Engineer: The target is a phage head-tail joining protein: MRKNKYNPARFDKRIQILEYTKTSDGGGGYEEVLIPILNVWANIHPLHGRELYQAQQIQAQVSHKITIRYSNKVNRSHVVFFNDKYYNIQYIVNVNEANKTLELHVLERQ

The starting nanobody, numbered sequentially along its chain, is: QVQLVESGGGLVQAEGSLRLSCLVSGDVSGLHFVGWYRQAPGKQREFVARIISTGKINYADSVRGRFTISKDNSKKTLYLQMGSLQPEDTAVYYCRLPYMGDYWGQGTQVTVSS

Modelled complex:
């Protein structure tokens, strides 16, 4: 049983949080593009085995659980980038509603 | 600290070609939106070309078919291949990376003589 919820060493992956932003397409129209808004340290936990099976049983489209320190700037419309891959945020859990840790439940894009 | 450095500008005759490079250095983990802009004397800076995270490329109408943008993520470098250059392409060319802040290079001068 882990006794220390705030072990900084477990947040050892550098991720980006990206936001959709409108920009001109050069011909009078607009398109949405992804722009980084935050760089944060994270723990990245790929779902596999029983965890993956359980998520699939409730049709939760989740491939990874990504844990970061609390931020009021991150929401479901954002995208996570790590190791040249993009992840859609499916839902977010504020652990114990304590405003200390966010769990991002994400699905890897292909 | 993010820094963008352009190179490859110079003087070229009309109908000539140049290849611009932009080296991105610092704490950057991806080139999700990168672009080239230019500013002629006395004019506002204008969009030239961009690549977004999906790989989609946009060009300003004035350069479509003559310029080609590309990037190398492993080298953190953005390129602009400019062909069929005309005197109206004379400008300082800037690369841009919106990344926590809005980063721009210092610019490289391109001069096209008739």
């Amino acid at each position: 049983m882990r006794k220390n919820k705030y072990n900084p060493a477990r947040f050892d992956k550098r991720i980006q949080i990206l936001e959709y932003t409108k920009t001109s397409d050069g011909g009078g129209g607009y398109e949405e593009v992804l722009i980084p808004i935050l760089n944060v340290w994270a723990n990245i936990h790929p779902l596999h085995g029983r965890e993956l099976y359980q998520a699939q049983q409730i049709q939760a489209q989740v491939s990874h659980k990504i844990t970061i320190r609390y931020s009021n700037k991150v929401n479901r419309s954002h995208v996570v980038f790590f190791n040249d891959k993009y992840y859609n945020i499916q839902y977010i859990v504020n652990v114990n509603e304590a405003n200390k840790t966010l769990e991002l439940h994400v699905l890897e894009r292909q | 600290q993010v820094q963008l450095v352009e190179s490859g500008g110079g003087l070229v005759q009309a109908e000539g070609s140049l290849r611009l490079s932009c080296l991105v250095s610092g704490d950057v983990s991806g080139l999700h939106f990168v672009g080239w802009y230019r500013q002629a004397p006395g004019k506002q800076r204008e969009f030239v070309a961009r690549i977004i995270s999906t790989g989609k490329i946009n060009y300003a109408d004035s350069v479509r078919g003559r310029f080609t943008i590309s990037k190398d993520n492993s080298k953190k470098t953005l390129y602009l291949q400019m062909g069929s250059l005309q005197p109206e392409d004379t400008a300082v060319y800037y690369c841009r990376l919106p990344y926590m802040g809005d980063y721009w290079g210092q610019g490289t001068q391109v001069t096209v003589s008739s």

Analyst: All structures and binding effects here are computed predictions, not laboratory measurements.

Engineer: Does G30N/H32A make the nanobody a weaker binder?

Analyst: Yes, predicted binding is weaker. Binder H32 hydrogen-bonds to target Q16 and Y86 and rests against L18, P36 and F81, while binder G30 only grazes that patch. The variant has no reliable pose, perhaps because alanine lacks the ring or asparagine crowds the site.

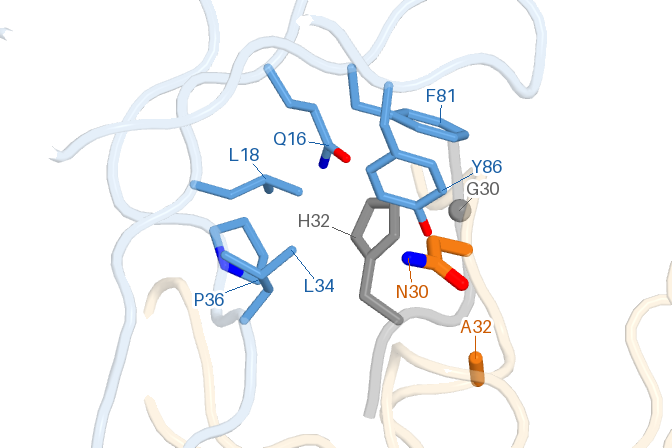
G30N/H32A laid onto the earlier pose near target Q16, F81 and Y86, with old side chains gray, new ones orange and target residues blue. These views use one predicted model apiece and draw its polar contacts as dashes; the description keeps to bonds found in a majority of the models.

Engineer: Does the F33E variant bind more tightly than the start?

Analyst: No, modelled binding is weaker. Binder F33 lies against target T23, V33 and I35. Glutamate puts a charge beside this largely nonpolar patch, which may explain why no clear placement emerges.

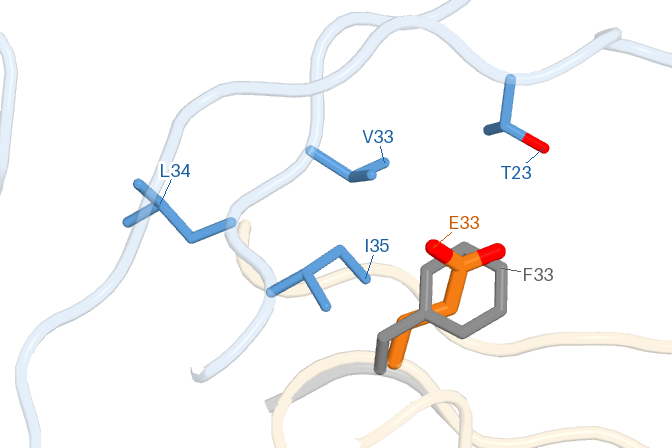
F33E near target T23, V33 and I35.

Engineer: Would S29F improve our hit?

Analyst: Yes, a predicted improvement, and it becomes the working design. Serine's hydrogen bond to target Q16 gives way to a ring lying across R14, I15, Q16 and F81. The broader contact probably helps, and binder S53 also reaches target L34.

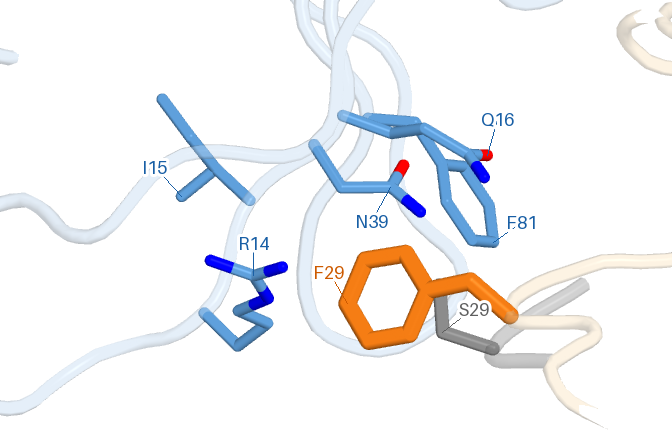
S29F near target R14, I15, Q16 and F81.

Engineer: With F29 in the binder, does F33E weaken it?

Analyst: Yes, greatly, in the prediction. The ring that covered target V33 and T23 is gone, and the pose is again uncertain.

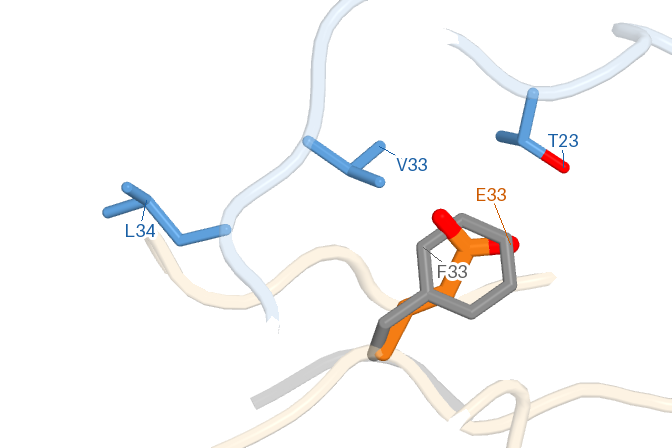
F33E laid onto the earlier pose near target T23 and V33.

Engineer: Does F29R bind more tightly than the working design?

Analyst: No, computed binding is far weaker, with no dependable pose. Phenylalanine touched target R14, I15 and F81, so arginine may both sacrifice nonpolar contact and repel R14.

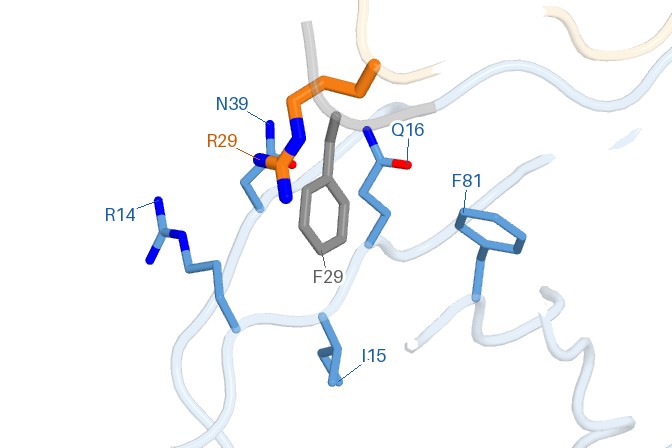
F29R near target R14, I15 and F81.

Engineer: Would F33W/R50L improve the hit?

Analyst: No, a large predicted setback. Binder R50 pairs with target E31 and hydrogen-bonds to the S24 and D25 backbone, which leucine cannot do. Tryptophan might also crowd target T23 and V33, but without a trustworthy pose the cause stays open.

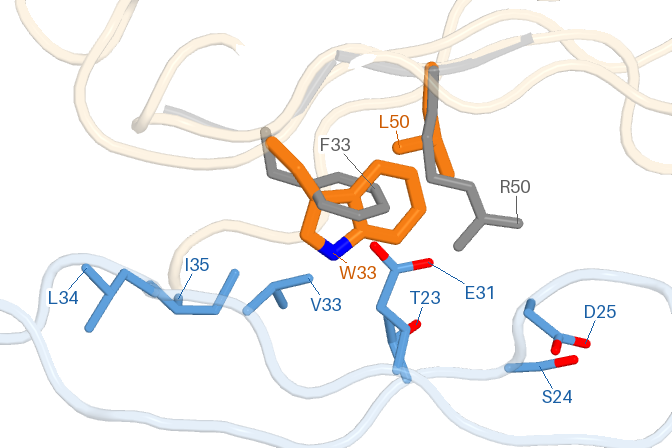
F33W/R50L laid onto the earlier pose near target T23, S24, D25, E31 and V33.

Engineer: Does S53L/Y99W weaken binding?

Analyst: Yes, it is expected to be much weaker. Binder S53 sits against target L34 and Y86, while binder Y99 hydrogen-bonds to target Q16 and touches P36. The larger replacements may not fit, though the variant cannot be placed reliably.

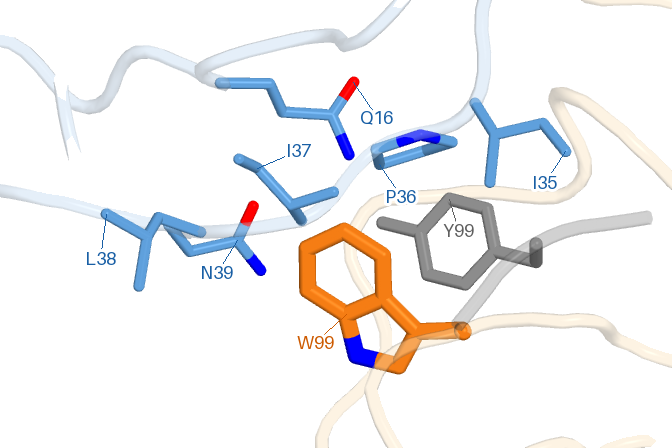
Y99W near target Q16 and P36.

Engineer: Does N58K/P98L bind more tightly?

Analyst: Yes, predicted binding is tighter, and both swaps carry forward. Binder N58 only brushed target E31, whereas lysine forms a salt bridge with D25 and a hydrogen bond to the G27 backbone. Leucine keeps proline's contact with target I35 and adds T23. Either gain could outweigh binder R50's lost hydrogen bonds to the target backbone.

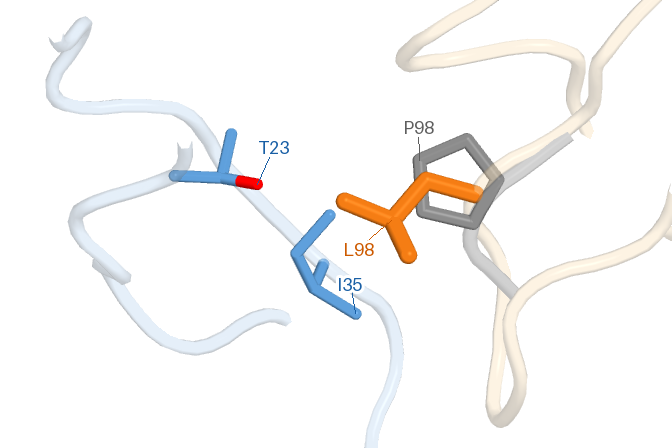
P98L near target T23 and I35.

Engineer: Would F33L improve on that working design?

Analyst: No, a modelled setback. Phenylalanine meets target T23, D25 and V33, while leucine only skims T23 and V33, suggesting that being hydrophobic is not enough. Binder K58 also switches from target D25 to E31.

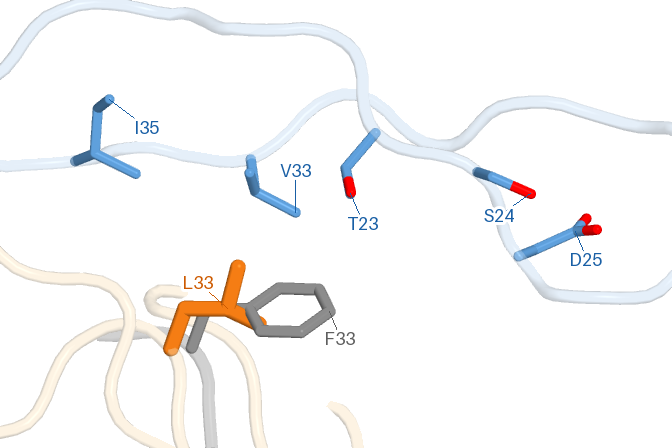
F33L near target T23, D25 and V33.

Engineer: Does I52M/Y99D make a weaker binder?

Analyst: Yes, by the prediction. Methionine keeps the contact with target V33 and adds E31. Aspartate still touches target P36 but loses tyrosine's hydrogen bonds to Q16 and N39, and binder F29 loses its backbone bond to target Q16. These losses may outweigh the gains.

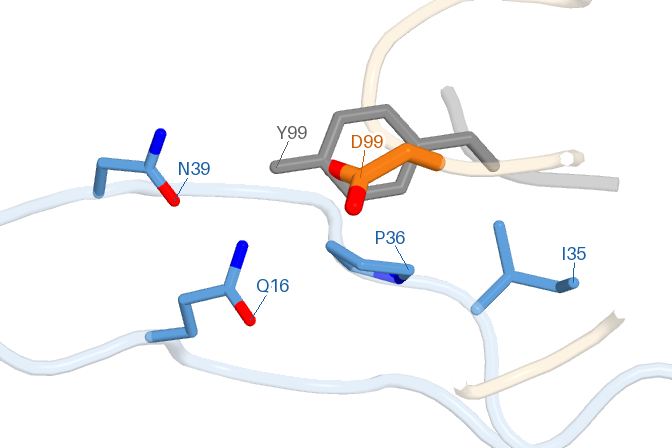
Y99D near target Q16, P36 and N39.

Engineer: Does D27E/F29Q/R96G/Y99Q bind more tightly?

Analyst: No, computed binding is weaker. Binder position 27 loses its salt bridge to target R14, and position 96 its bond to the target's S24 backbone. The glutamines at 29 and 99 retain only contact with target Q16 and P36, respectively. Every swap gives something up, so none can be singled out.

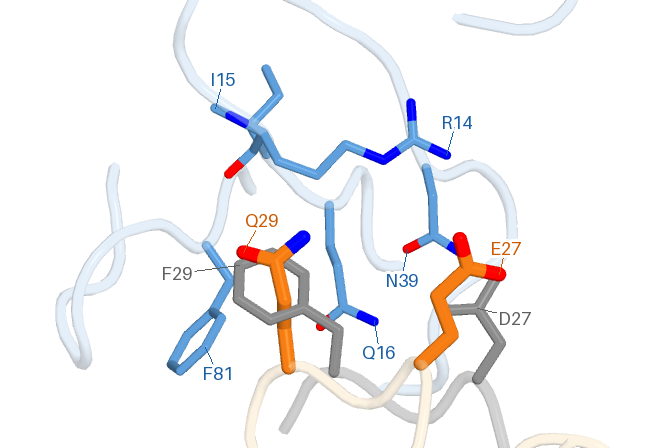
D27E/F29Q near target R14, Q16 and F81.

Engineer: Would G30V/Y99Q be an improvement?

Analyst: No, a major predicted setback. Valine reaches target F81, which glycine hardly met, but binder F29 loses its contacts with target F81 and I15, so valine may displace it. Glutamine again lacks tyrosine's bonds to target Q16 and N39.

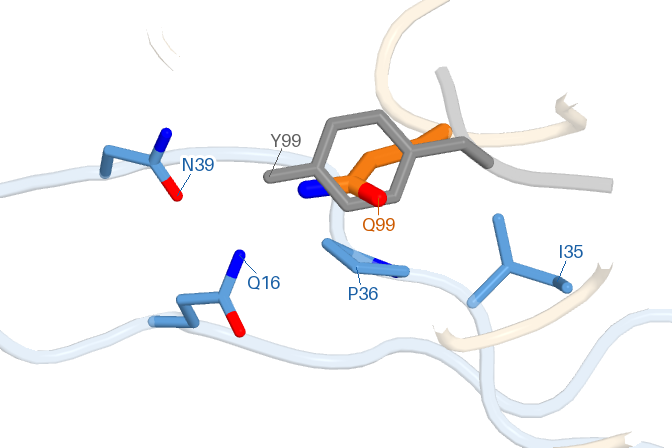
Y99Q near target Q16, P36 and N39.

Engineer: Does H32L weaken the binder?

Analyst: Yes, modelled binding is far weaker. Leucine still contacts target L18, P36 and F81 but cannot make histidine's hydrogen bonds to Q16 and Y86. Binder F29 also loses its backbone bond to target Q16. This pose apparently needs histidine's polar atoms as well as its bulk.

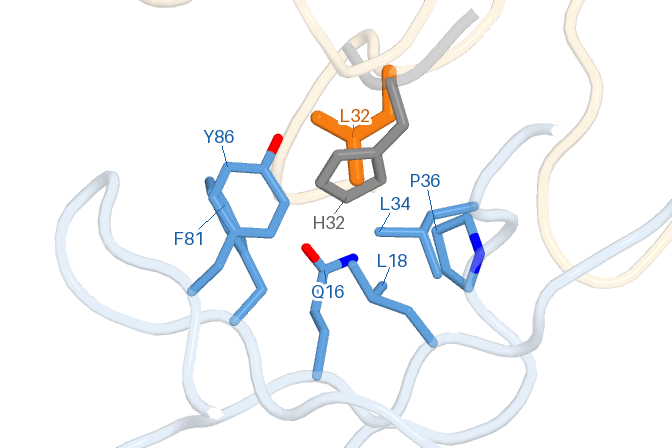
H32L near target Q16, L18, F81 and Y86.

Engineer: Does G30M/H32V/K58S/L98H bind more tightly?

Analyst: No, expected binding is much weaker, and the pose is unresolved. The swaps remove histidine's bonds to target Q16 and Y86 and lysine's pairing with D25, while adding bulk near F81 and polarity near I35. Any of these could contribute.

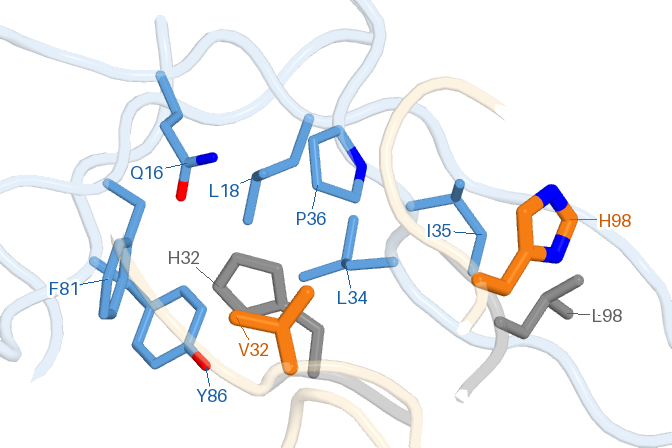
H32V/L98H near target Q16, I35 and Y86.

Engineer: Would L31P improve our hit?

Analyst: Yes, a predicted improvement, and it joins the working design. Leucine had no consistent contact, whereas proline nestles against target L18, F81 and Y86. Its rigid, nonpolar ring may shape the loop to suit that patch. The pose shifts: binder M100 gains a backbone hydrogen bond with target P36, while binder D27 and F29 leave target R14.

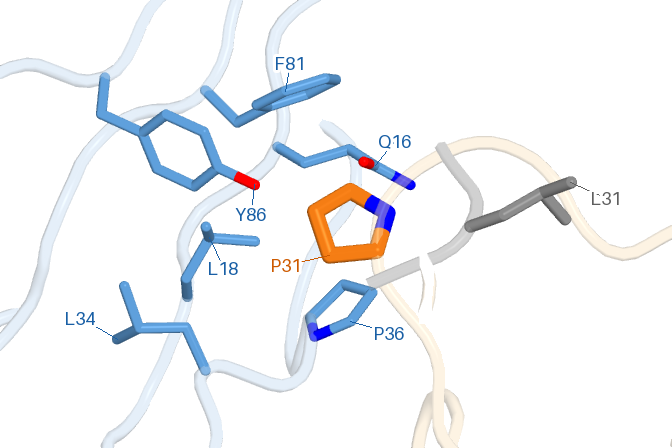
L31P near target L18, F81 and Y86.

Engineer: In this shifted pose, does F33E weaken binding?

Analyst: Yes, the computed loss is large. Glutamate stays against target T23 but loses the ring's contact with V33, and new contacts elsewhere apparently do not compensate.

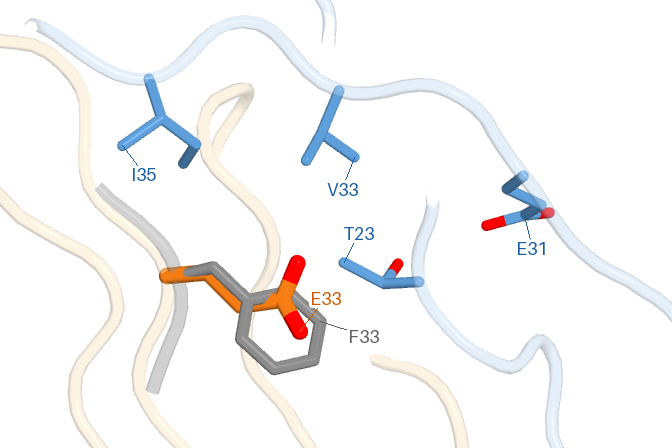
F33E near target T23, E31 and V33.

Engineer: Does G30S/L98I/Y99W/M100F bind more tightly?

Analyst: No, predicted binding is far weaker. Binder M100 lay along target P36 through N39, but phenylalanine touches only Q16. As the pose moves, binder I98 reaches target V33, binder S30 grazes target D84, and binder W99 meets target F81. Binder P31 leaves target L18 and F81, so the combination probably dislodges useful anchors.

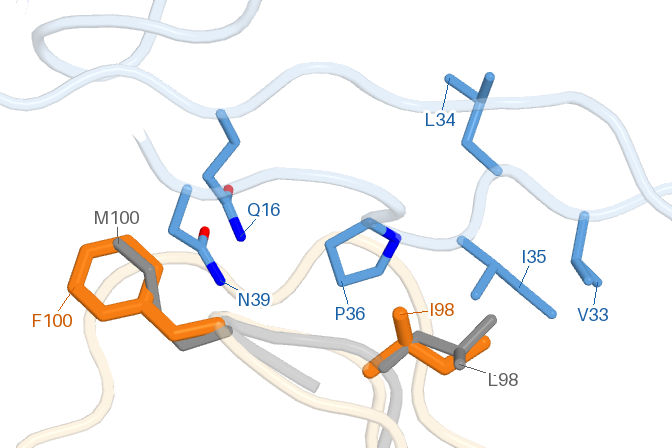
L98I/M100F, with the old binder laid onto the new pose, near target Q16, I35 and P36.

Engineer: Would F29S/F33E/R50S/Y99F improve on the working design?

Analyst: Yes, a modelled improvement, and all the swaps are kept. Binder position 29 was down to a backbone bond with target Q16, which serine preserves, and phenylalanine keeps tyrosine's contact with target P36. Binder E33 gives up target V33 but now hydrogen-bonds to T23. Binder S50 makes no lasting contact, and binder K56 pairs with target E31 in arginine's place. F33E alone always fared worse, so the accompanying swaps may accommodate it or simply offset its cost.

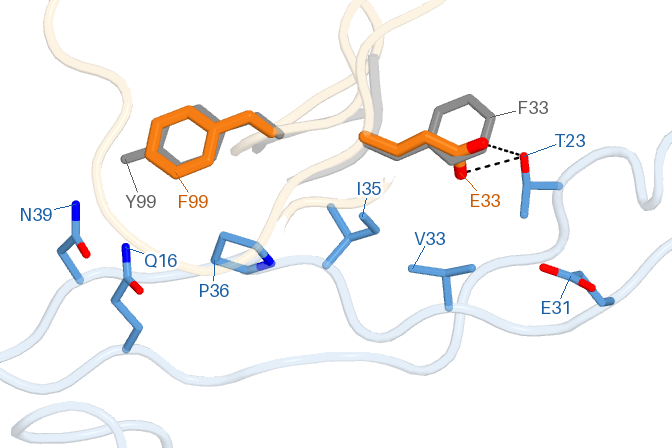
F33E/Y99F near target T23, V33 and P36.

Engineer: Which design is best overall?

Analyst: That one, which is predicted to bind far better than the start. With position 29 back to serine, it carries L31P/F33E/R50S/N58K/P98L/Y99F: QVQLVESGGGLVQAEGSLRLSCLVSGDVSGPHEVGWYRQAPGKQREFVASIISTGKIKYADSVRGRFTISKDNSKKTLYLQMGSLQPEDTAVYYCRLLFMGDYWGQGTQVTVSS

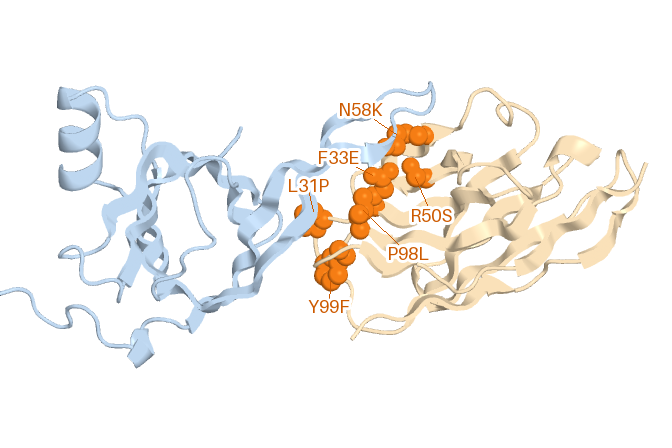
The final complex, with the target pale blue, the binder pale orange and side chains that differ from the start as orange spheres.

Engineer: What does this target want from a binder?

Analyst: The predictions favor nonpolar side chains on the target's strands. Binder P31 covers target L18, F81 and Y86. Binder I52, L98 and F99 meet target V33, I35 and P36, respectively, and the binder's flexible M100 runs along target P36 through N39. They also favor binder lysines at 56 and 58 beside target E31, and backbone hydrogen bonds from binder S29, D61 and M100 to target Q16, G26 and P36.

Other preferences depend on context. Binder F29 helps in the earlier pose but is dispensable in the final combination. Every variant replacing binder H32 fares worse before the shift, although it is not among the final contacts. At binder position 33, the predictions favor phenylalanine over a lone swap to leucine or glutamate, with glutamate succeeding only alongside F29S/R50S/Y99F. They also argue against arginine at binder position 29 and, less directly because other swaps came along, against replacing G30 or putting tryptophan, aspartate or glutamine at 99.